# Review of an antibody Fv against the FAD assembly factor SdhE

## The starting design and how it sits

The target was the FAD assembly factor SdhE from Alphaproteobacteria, a small protein that helps attach the FAD cofactor to succinate dehydrogenase. The binder was an antibody Fv, with a heavy chain (HC) and a light chain (LC). Nothing reviewed here was ever made or tested: the structures are models, and every effect on binding is a prediction.

Target sequence: MTGDAELETRRKRLLYRSVYRGNKENDILLGQFARAHIAEFGIAELDQYERLLDTGDNEIFDWITGKVEVPTEADTPVLRKLLAFRVRF

Starting binder sequence: VH: EVQLVESGAEVKKPGSSVKVSCMASGGTFRDLHISWVRQAPGQGLEWMGGIILYLDLTNYAQKFQGRVTITADASTSTVYMELSSLRSEDTAVYYCARDVSDGSSGSGGAGLSVWGQGTTVTVSS VL: QSALTQPASLSGSPGQSITISCSGSSSNIGLYDKVSWYQQHPGKAPKLIIYDVSKRPSGVSDRLSGSKSGTTASLTISGLQAEDEADYYCSSIDEDFRVVFGGGTKLTVL

Predicted complex (target, then binder):
């Protein structure tokens, strides 16, 4: 129970970090993605997502648009889910 | 510019519930982040909770967790706040307010730029 | 008790400058650069005067400025005028992204 509560707290914090990045397009994309998926993320996936959120907005945008190929060290299952995610505007 | 218009004053008995409405006009409804803030007579401002509309994502002050519910109806551009199990200390003016959002930065979360006119709720026996 | 501490009242003379303090913690003001200030005249809704620590909304006088250092934020009003007499509230977010308010400061212009 305590471990589950800590996991839910981390999910909530990462969800809000997804919507308060300061770039409207990335806020909407990452906010909708997190809202759809974060409840099912375990510790490993939350680690991958947190590392992704530490990445700059321009870098994420370049990956999403295909302008820049994803480097090996950033190519995680969570990022692949994000790249496949369809945003509703 | 976004405008917020709230429902009229309410007189309620202890133990009942109140549901205050906040109709938004101007701008795009689903883009709004709306907070509810109350102010008891002669007292300061107290945040109750908020909603990020495009996510249907709510957050509540711990004090009100379990008693407050914030919902929205996009078809009428209206946000609602329902407070249950009313007590005399719930007598206050209830405001809805739009969190500031910089179109280029998306910097919401602690800048309430547009306020409704306030709804007076009186709880008396 | 309010999460953010403000002096209950302050006074100043027309033309002077005053500073209202807002003391928080590492869990709110010290954590994020999300500090706002509100001015409230009797019988009216609060008005946002500062957000993101130091930014002024359109139409707010440059006599009002905001800053923070560590866990304390400050609102400075220069060139005090009678219309500045009001209640002032600081606000921030905590680590769970809940909004917290100060207890308010009644500013009197003498």
């Amino acid at each position: 129970m305590t471990g589950d509560a800590e996991l839910e707290t981390r999910r909530k914090r990462l969800l809000y970090r997804s919507v308060y990045r300061g770039n409207k397009e990335n806020d909407i994309l990452l906010g909708q993605f997190a809202r759809a998926h974060i409840a099912e993320f375990g510790i490993a996936e939350l680690d991958q997502y947190e590392r992704l959120l530490d990445t700059g907005d321009n870098e994420i945008f370049d990956w999403i648009t295909g302008k820049v190929e994803v480097p090996t060290e950033a190519d995680t299952p969570v990022l692949r889910k994000l790249l496949a995610f369809r945003v509703r505007f | 510019e976004v405008q917020l218009v709230e429902s009229g004053a309410e007189v309620k008995k202890p133990g009942s519930s109140v549901k205050v409405s906040c109709m938004a006009s101007g701008g795009t409804f689903r883009d709004l982040h709306i907070s509810w803030v109350r102010q008891a007579p002669g007292q300061g401002l107290e945040w109750m909770g908020g909603i990020i509309l495009y996510l249907d994502l709510t957050n509540y002050a711990q004090k009100f967790q379990g008693r407050v519910t914030i919902t929205a109806d996009a078809s009428t551009s209206t946000v609602y706040m329902e407070l249950s199990s009313l007590r005399s200390e719930d007598t206050a003016v209830y405001y809805c307010a739009r969190d500031v959002s910089d179109g280029s930065s998306g910097s919401g979360g602690a800048g309430l730029s547009v306020w409704g006119q306030g709804t007076t709720v009186t709880v008396s026996s | 008790q309010s999460a953010l501490t403000q002096p209950a009242s302050l006074s100043g003379s027309p033309g002077q400058s005053i500073t209202i303090s807002c003391s928080g913690s590492s869990s709110n003001i010290g954590l994020y650069d999300k500090v706002s200030w509100y001015q409230q005249h009797p019988g009216k809704a609060p008005k946002l005067i500062i957000y993101d620590v130091s930014k002024r909304p359109s139409g707010v006088s440059d006599r009002l400025s905001g800053s923070k250092s560590g866990t304390t934020a400050s609102l400075t009003i220069s060139g005090l005028q009678a219309e500045d007499e009001a209640d002032y509230y600081c606000s921030s977010i905590d680590e769970d992204f809940r909004v917290v308010f100060g207890g308010g400061t009644k500013l009197t212009v003498l």

Residues are numbered sequentially along each chain, not by an antibody scheme. Binder residues are marked HC or LC; the others belong to the target.

In the starting model, CDR-H2 supplied most of the contacts. HC I52 lay against target V19, HC L55 against G31, Q32 and R35, and HC L57 against L15, Y16 and R35. HC Y54 bonded to the backbone of D27 and touched I28 and Q32. The backbones of HC L55 and HC D56 both hydrogen-bonded to R35, and HC N59 bonded to K12 while touching Y16. From CDR-H1, HC R30 lay on F89.

CDR-L3 covered a neighboring, basic patch. LC E95 and LC D96 formed salt bridges with target R13, LC F97 rested on Y16, R17 and Y20, and LC R98 sat near K12, positive beside positive. CDR-H3 made only slight contact, near Y20 and G22.

## The CDR-H2 tip and its neighbors in CDR-H1 and CDR-H3

The first variant carried three HC mutations: R30M, L55W and G109V. In the parent sequence, R30 met target F89, L55 covered G31, Q32 and R35, and G109 grazed Y20. Predicted affinity decreased, and the parent sequence was kept. In the model W55 kept the old contacts and added V19 and I28, but M30 and V109 held nothing steadily. HC Y54 also let go of Q32, and HC D56 no longer bonded to R35. A larger aromatic surface at 55 probably did not make up for contacts lost around it, though the three mutations cannot be separated.

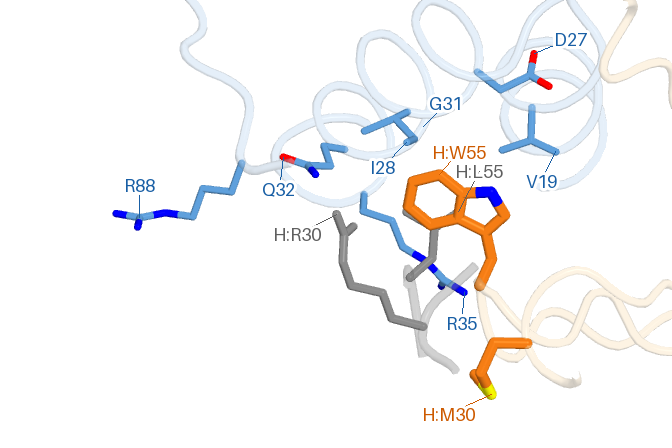
HC L55W and R30M near target V19, D27, I28, G31, Q32, R35 and R88, with old side chains gray, new ones orange and target residues blue. Here and below, any dashes link polar atoms that lie close in one sampled model; the text follows the consensus of the predictions, so the two can differ.

The next variant paired HC I52L with HC G109H. I52 touched target V19 in the parent sequence, and G109 sat at the edge of Y20. The pair was predicted to be strongly deleterious and was not carried forward. The model was too uncertain to show new contacts. Leucine is about as greasy as isoleucine, so the known contacts do not explain the size of the drop, and either mutation could be responsible.

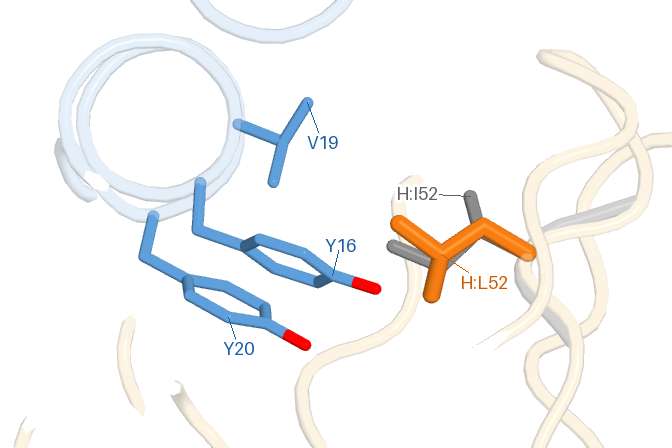
HC I52L laid onto the earlier design's pose, beside target Y16, V19 and Y20.

## The CDR-H3 loop

Two small changes in CDR-H3 came together: HC S105I and HC G109A. S105 lightly touched target G22, and G109 lightly touched Y20. The variant was predicted to be neutral, and the parent sequence stayed in place. Neither I105 nor A109 held a steady contact, while the unchanged HC S101 and HC S107 moved onto Y20 and G22. Those new contacts may have balanced the small losses.

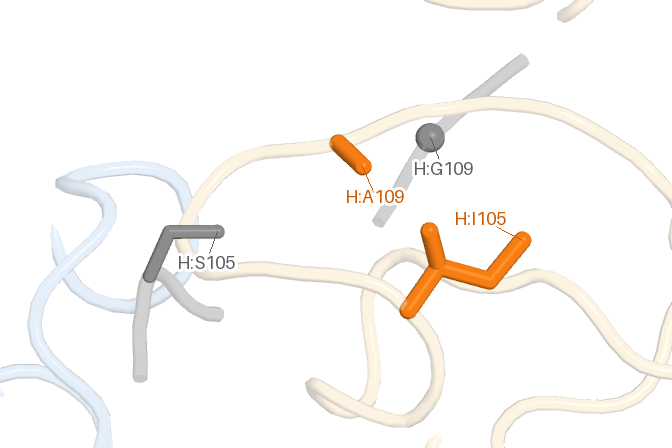
HC S105I and G109A, with the old binder laid onto the new pose and no target residue close enough to be drawn.

## The greasy core of CDR-H2 and the acid in CDR-L3

Another variant joined HC L57Q to LC E95D. L57 filled a greasy spot against target L15 and Y16 and also touched R35; E95 held R13 in a salt bridge. Predicted affinity decreased sharply, so neither mutation was kept. No reliable new contacts could be read from the model. A polar amide is a poor match for the greasy side of L15, which may have contributed, but the shorter acid on the light chain changed at the same time.

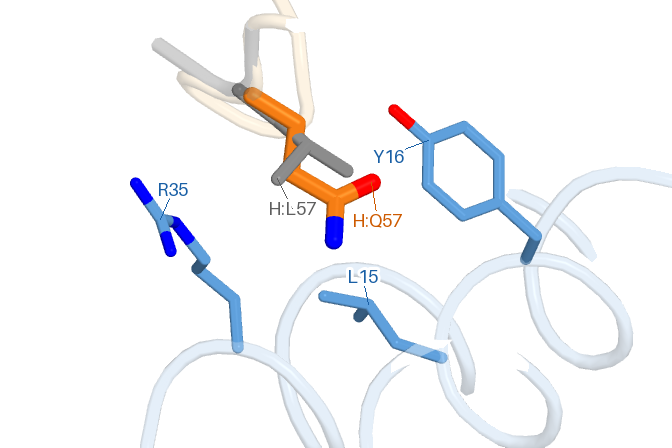
HC L57Q laid onto the earlier design's pose, beside target L15, Y16 and R35.

A triple variant then changed HC L55S, HC L57I and HC N59E. L55 covered target G31, Q32 and R35, L57 covered L15, Y16 and R35, and N59 bonded to K12 and touched Y16. The combination was predicted to be highly deleterious, and the parent sequence remained. The new side chains had no dependable placement. Serine offers far less greasy surface than leucine, a likely cost at 55; the negative charge of E59, which might have been expected to suit K12, did not rescue the set.

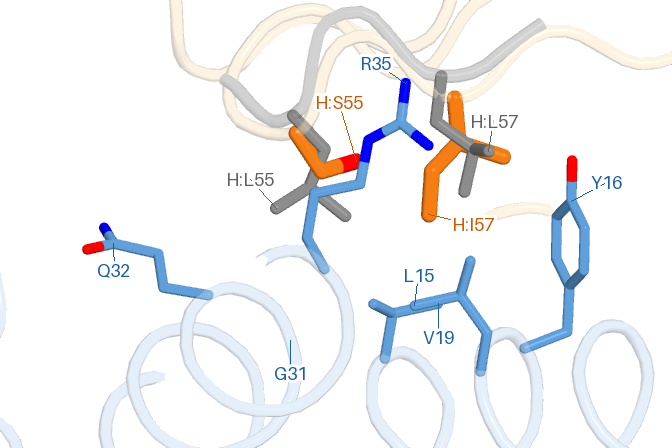
HC L55S and L57I laid onto the earlier design's pose, near target L15, Y16, V19, G31, Q32 and R35.

## The aromatic residue of CDR-L3

HC D31N and LC F97S were tested together. D31 came close to target K24 without a firm contact, whereas F97 lay across Y16, R17 and Y20. The result was a large predicted decrease in affinity, and the parent sequence did not change. The model gave no trustworthy view of N31 or S97. Serine has no aromatic ring to set against two tyrosines, which probably hurt, although D31N also removed a negative charge near K24.

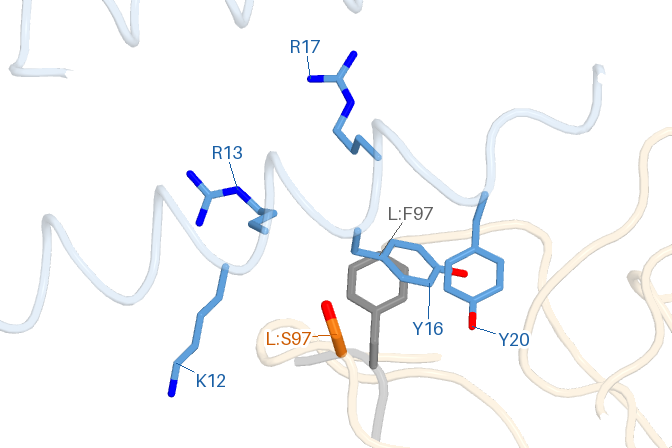
LC F97S near target K12, R13, Y16, R17 and Y20.

The same light-chain position changed again in a variant with LC F97N and LC R98Y. F97 had its contacts with target Y16, R17 and Y20, while R98 placed its positive charge near that of K12. This pair, too, was predicted to be severely deleterious and was dropped. Its interface could not be modelled with confidence. Removing the like charge at 98 brought no visible relief, and loss of the ring at 97 is again a plausible reason, though not an isolated one.

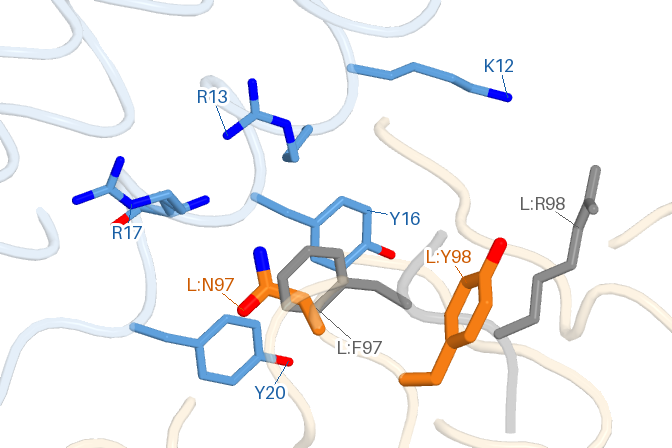
LC F97N and R98Y near target K12, R13, Y16, R17 and Y20.

## Both ends of CDR-H2

The next variant combined HC I52A with HC N59E. I52 rested on target V19; N59 bonded to K12 and touched Y16. Predicted affinity fell steeply, leaving the parent sequence as it was. Again, no settled contacts emerged for either new residue. Alanine is smaller and covers less greasy surface than isoleucine, which may explain part of the loss. E59 had now appeared in two poorly ranked variants, both times with other mutations.

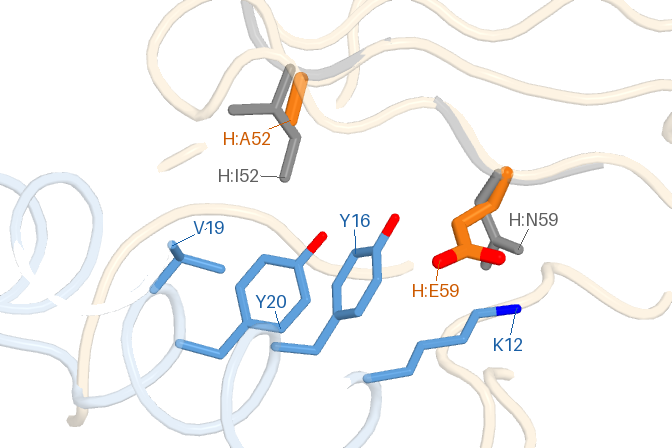
HC I52A and N59E laid onto the earlier design's pose, near target K12, Y16, V19 and Y20.

## Around target Y20 and R13

Three mutations came next: HC D99E, HC S105T and LC D96V. D99 had no steady contact, S105 grazed target G22, and D96 formed a salt bridge with R13. Predicted affinity increased greatly, and all three mutations entered the parent sequence. E99 now hydrogen-bonded to Y20 and lay against it, as did the unchanged HC H33. T105 stayed at the edge of G22 and D27, and V96 rested on K12. The longer acid at 99 probably helped by reaching Y20, but the gain belongs to the set as a whole.

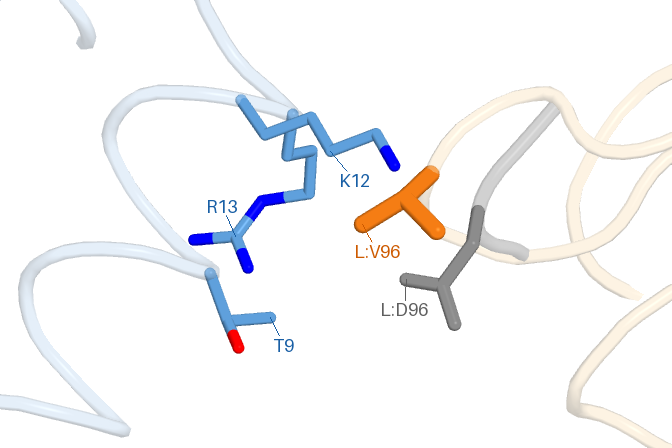
LC D96V near target T9, K12 and R13.

## The CDR-H2 tip beside R88

On this new parent sequence, HC Y54D was paired with HC G108K. Y54 had bonded to the backbone of target D27 and touched I28 and Q32; G108 had no steady contact. The pair was predicted to be beneficial and was carried forward. D54 bonded to Q32 and formed a salt bridge with R88, while its backbone also hydrogen-bonded to R88. K108 lay on Y20, and HC R30 now touched R88 and bonded to the backbone of F89. A negative charge beside R88 is a likely advantage, though K108 may have contributed too.

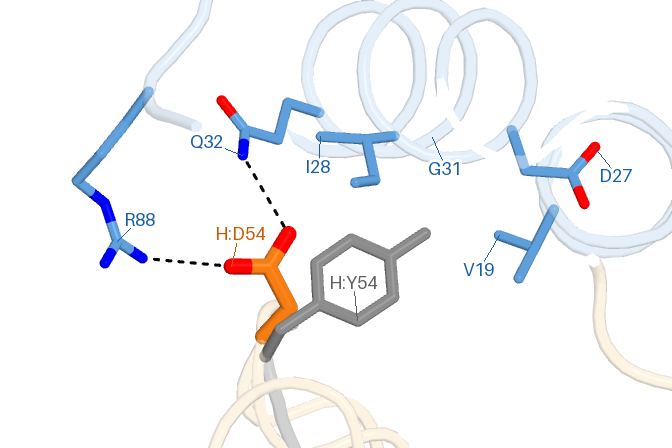
HC Y54D near target V19, D27, I28, G31, Q32 and R88.

HC R30H and HC D54E followed. R30 touched target R88 and F89 and bonded to the backbone of F89, despite its like charge near R88; D54 bonded to Q32 and paired with R88. Predicted affinity dropped by a large margin, and the parent sequence held. Neither H30 nor E54 kept a steady contact. E54 has the same charge as D54, so charge alone was evidently not enough; its extra length may have fitted less well.

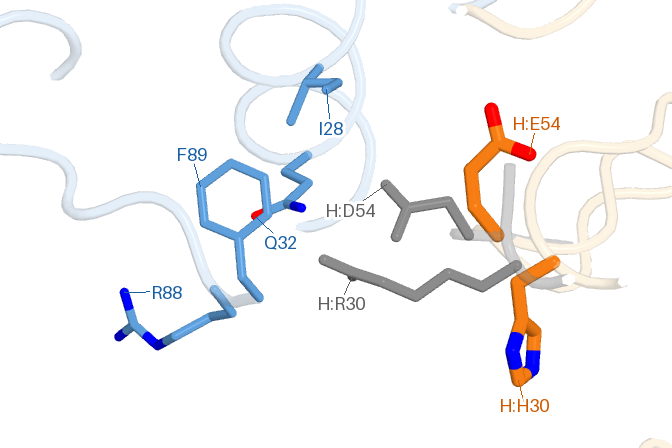
HC D54E and R30H near target I28, Q32, R88 and F89.

The next variant held HC L55Y and HC D56E. L55 covered target G31, Q32 and R35, and the backbones of both residues hydrogen-bonded to R35. The change was predicted to be strongly deleterious and was set aside. Y55 kept every earlier contact and added V19, but E56 only grazed R35, and HC R30 lost its hold on R88 and F89. Those losses, rather than any missing contact at 55, are the likelier reason.

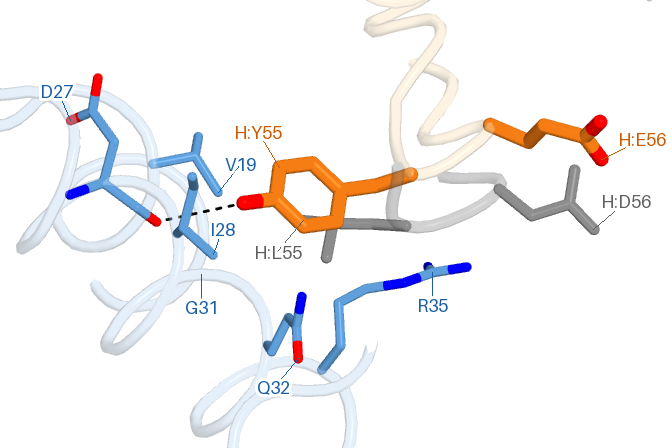
HC L55Y and D56E near target V19, D27, I28, G31, Q32 and R35.

HC L55Y then appeared with a different partner, LC Y32F. L55 had the contacts just described, and Y32 lightly touched target R13 and R17. Once more predicted affinity decreased markedly, and the parent sequence was retained. This time the model could not place the new side chains reliably. Y32F removes only a hydroxyl, so suspicion falls on Y55, but no variant tested it alone and the contacts do not settle the matter.

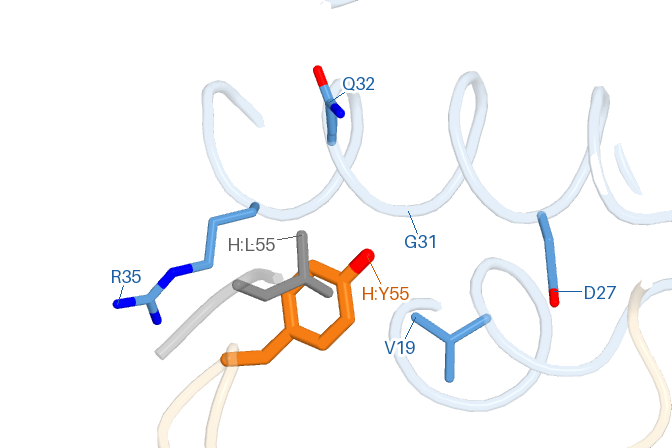
HC L55Y near target V19, D27, G31, Q32 and R35.

## Positions behind the contact surface

HC S101E and LC I93V changed two residues that had no steady contact with the target. The variant was predicted to be beneficial, and both mutations joined the parent sequence. Neither E101 nor V93 touched the target in the new model, but the side chain of the unchanged HC S107 now bonded to the backbone of target R21. An indirect effect on the loop is possible; the contacts do not show which mutation mattered.

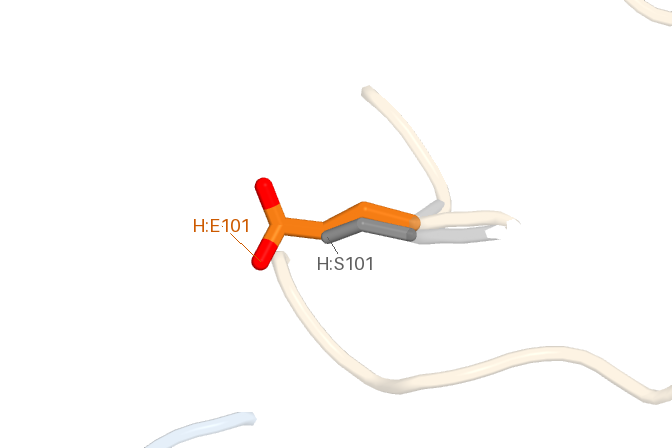
HC S101E, with no target residue close enough to be drawn.

## The acid of CDR-H2 with the ring of CDR-L3

HC D54T was combined with LC F97L. In the current model D54 bonded to target Q32, and F97 still covered Y16, R17 and Y20. The pair was predicted to be highly deleterious, and the parent sequence was left unchanged. No firm contacts could be assigned to T54 or L97. Leucine is greasy but not aromatic, so loss of the ring may again have mattered, alongside loss of the negative charge at 54.

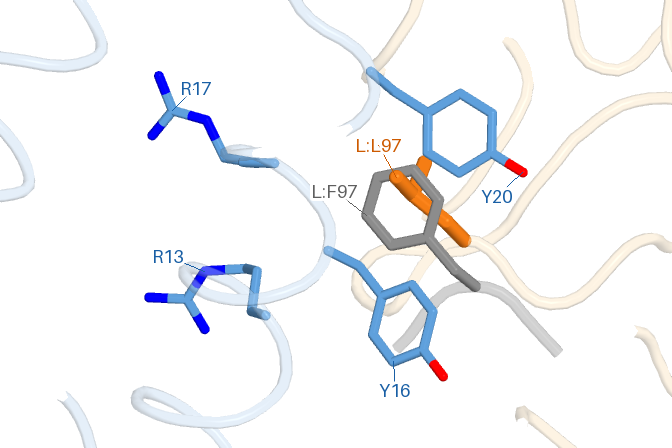
LC F97L near target R13, Y16, R17 and Y20.

## The best design

The best design was therefore the parent sequence that included HC S101E and LC I93V. It differed from the start by HC Y54D, D99E, S101E, S105T and G108K, and by LC I93V and D96V. Its predicted affinity was far above that of the starting design, and its modelled interface was confident.

Final binder sequence: VH: EVQLVESGAEVKKPGSSVKVSCMASGGTFRDLHISWVRQAPGQGLEWMGGIILDLDLTNYAQKFQGRVTITADASTSTVYMELSSLRSEDTAVYYCAREVEDGSTGSKGAGLSVWGQGTTVTVSS VL: QSALTQPASLSGSPGQSITISCSGSSSNIGLYDKVSWYQQHPGKAPKLIIYDVSKRPSGVSDRLSGSKSGTTASLTISGLQAEDEADYYCSSVDEVFRVVFGGGTKLTVL

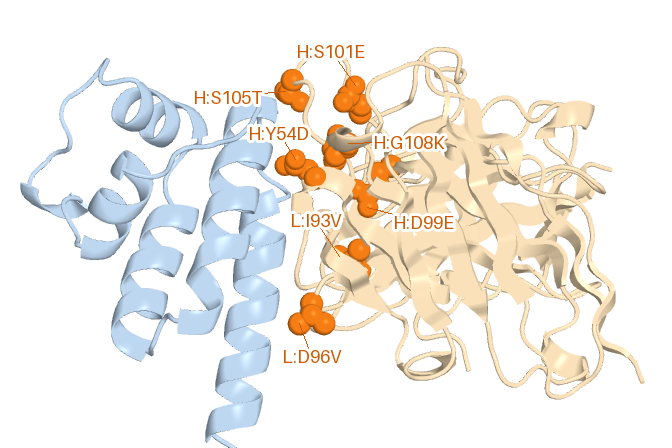
The whole final complex, with the target pale blue, the binder pale orange and the side chains that differ from the start shown as orange spheres.

## What this target wants from a binder

The predictions favored a greasy CDR-H2 surface of moderate size: HC I52 against target Y16 and V19, HC L55 against G31, Q32 and R35, and HC L57 against L15, Y16 and R35. No replacement tried at these positions improved the design. At 55, serine, tryptophan and tyrosine all appeared in losing variants, so extra contacts there were no guarantee of a gain. All of these changes came with partners, so the warning is strong but not proven for any single residue.

Around that surface, the predictions favored HC D56 and HC N59, which bonded to R35 and K12; glutamate did poorly at both positions, always in combination. At 54, aspartate was favored over tyrosine, glutamate and threonine, while HC R30 did best left as arginine, despite the nearby positive charge of R88.

On the light chain, the aromatic ring of F97 looked most worth keeping, since serine, asparagine and leucine all accompanied large predicted losses. LC E95 was best kept as the partner of R13. A second acid at LC 96 appeared dispensable, as valine there was part of a strong gain.

Finally, target Y20 rewarded attention from CDR-H3, with HC E99 and HC K108 both reaching it in improved designs. The predictions favor building there while leaving the CDR-H2 core and LC F97 intact, and testing mutations singly where credit is still shared.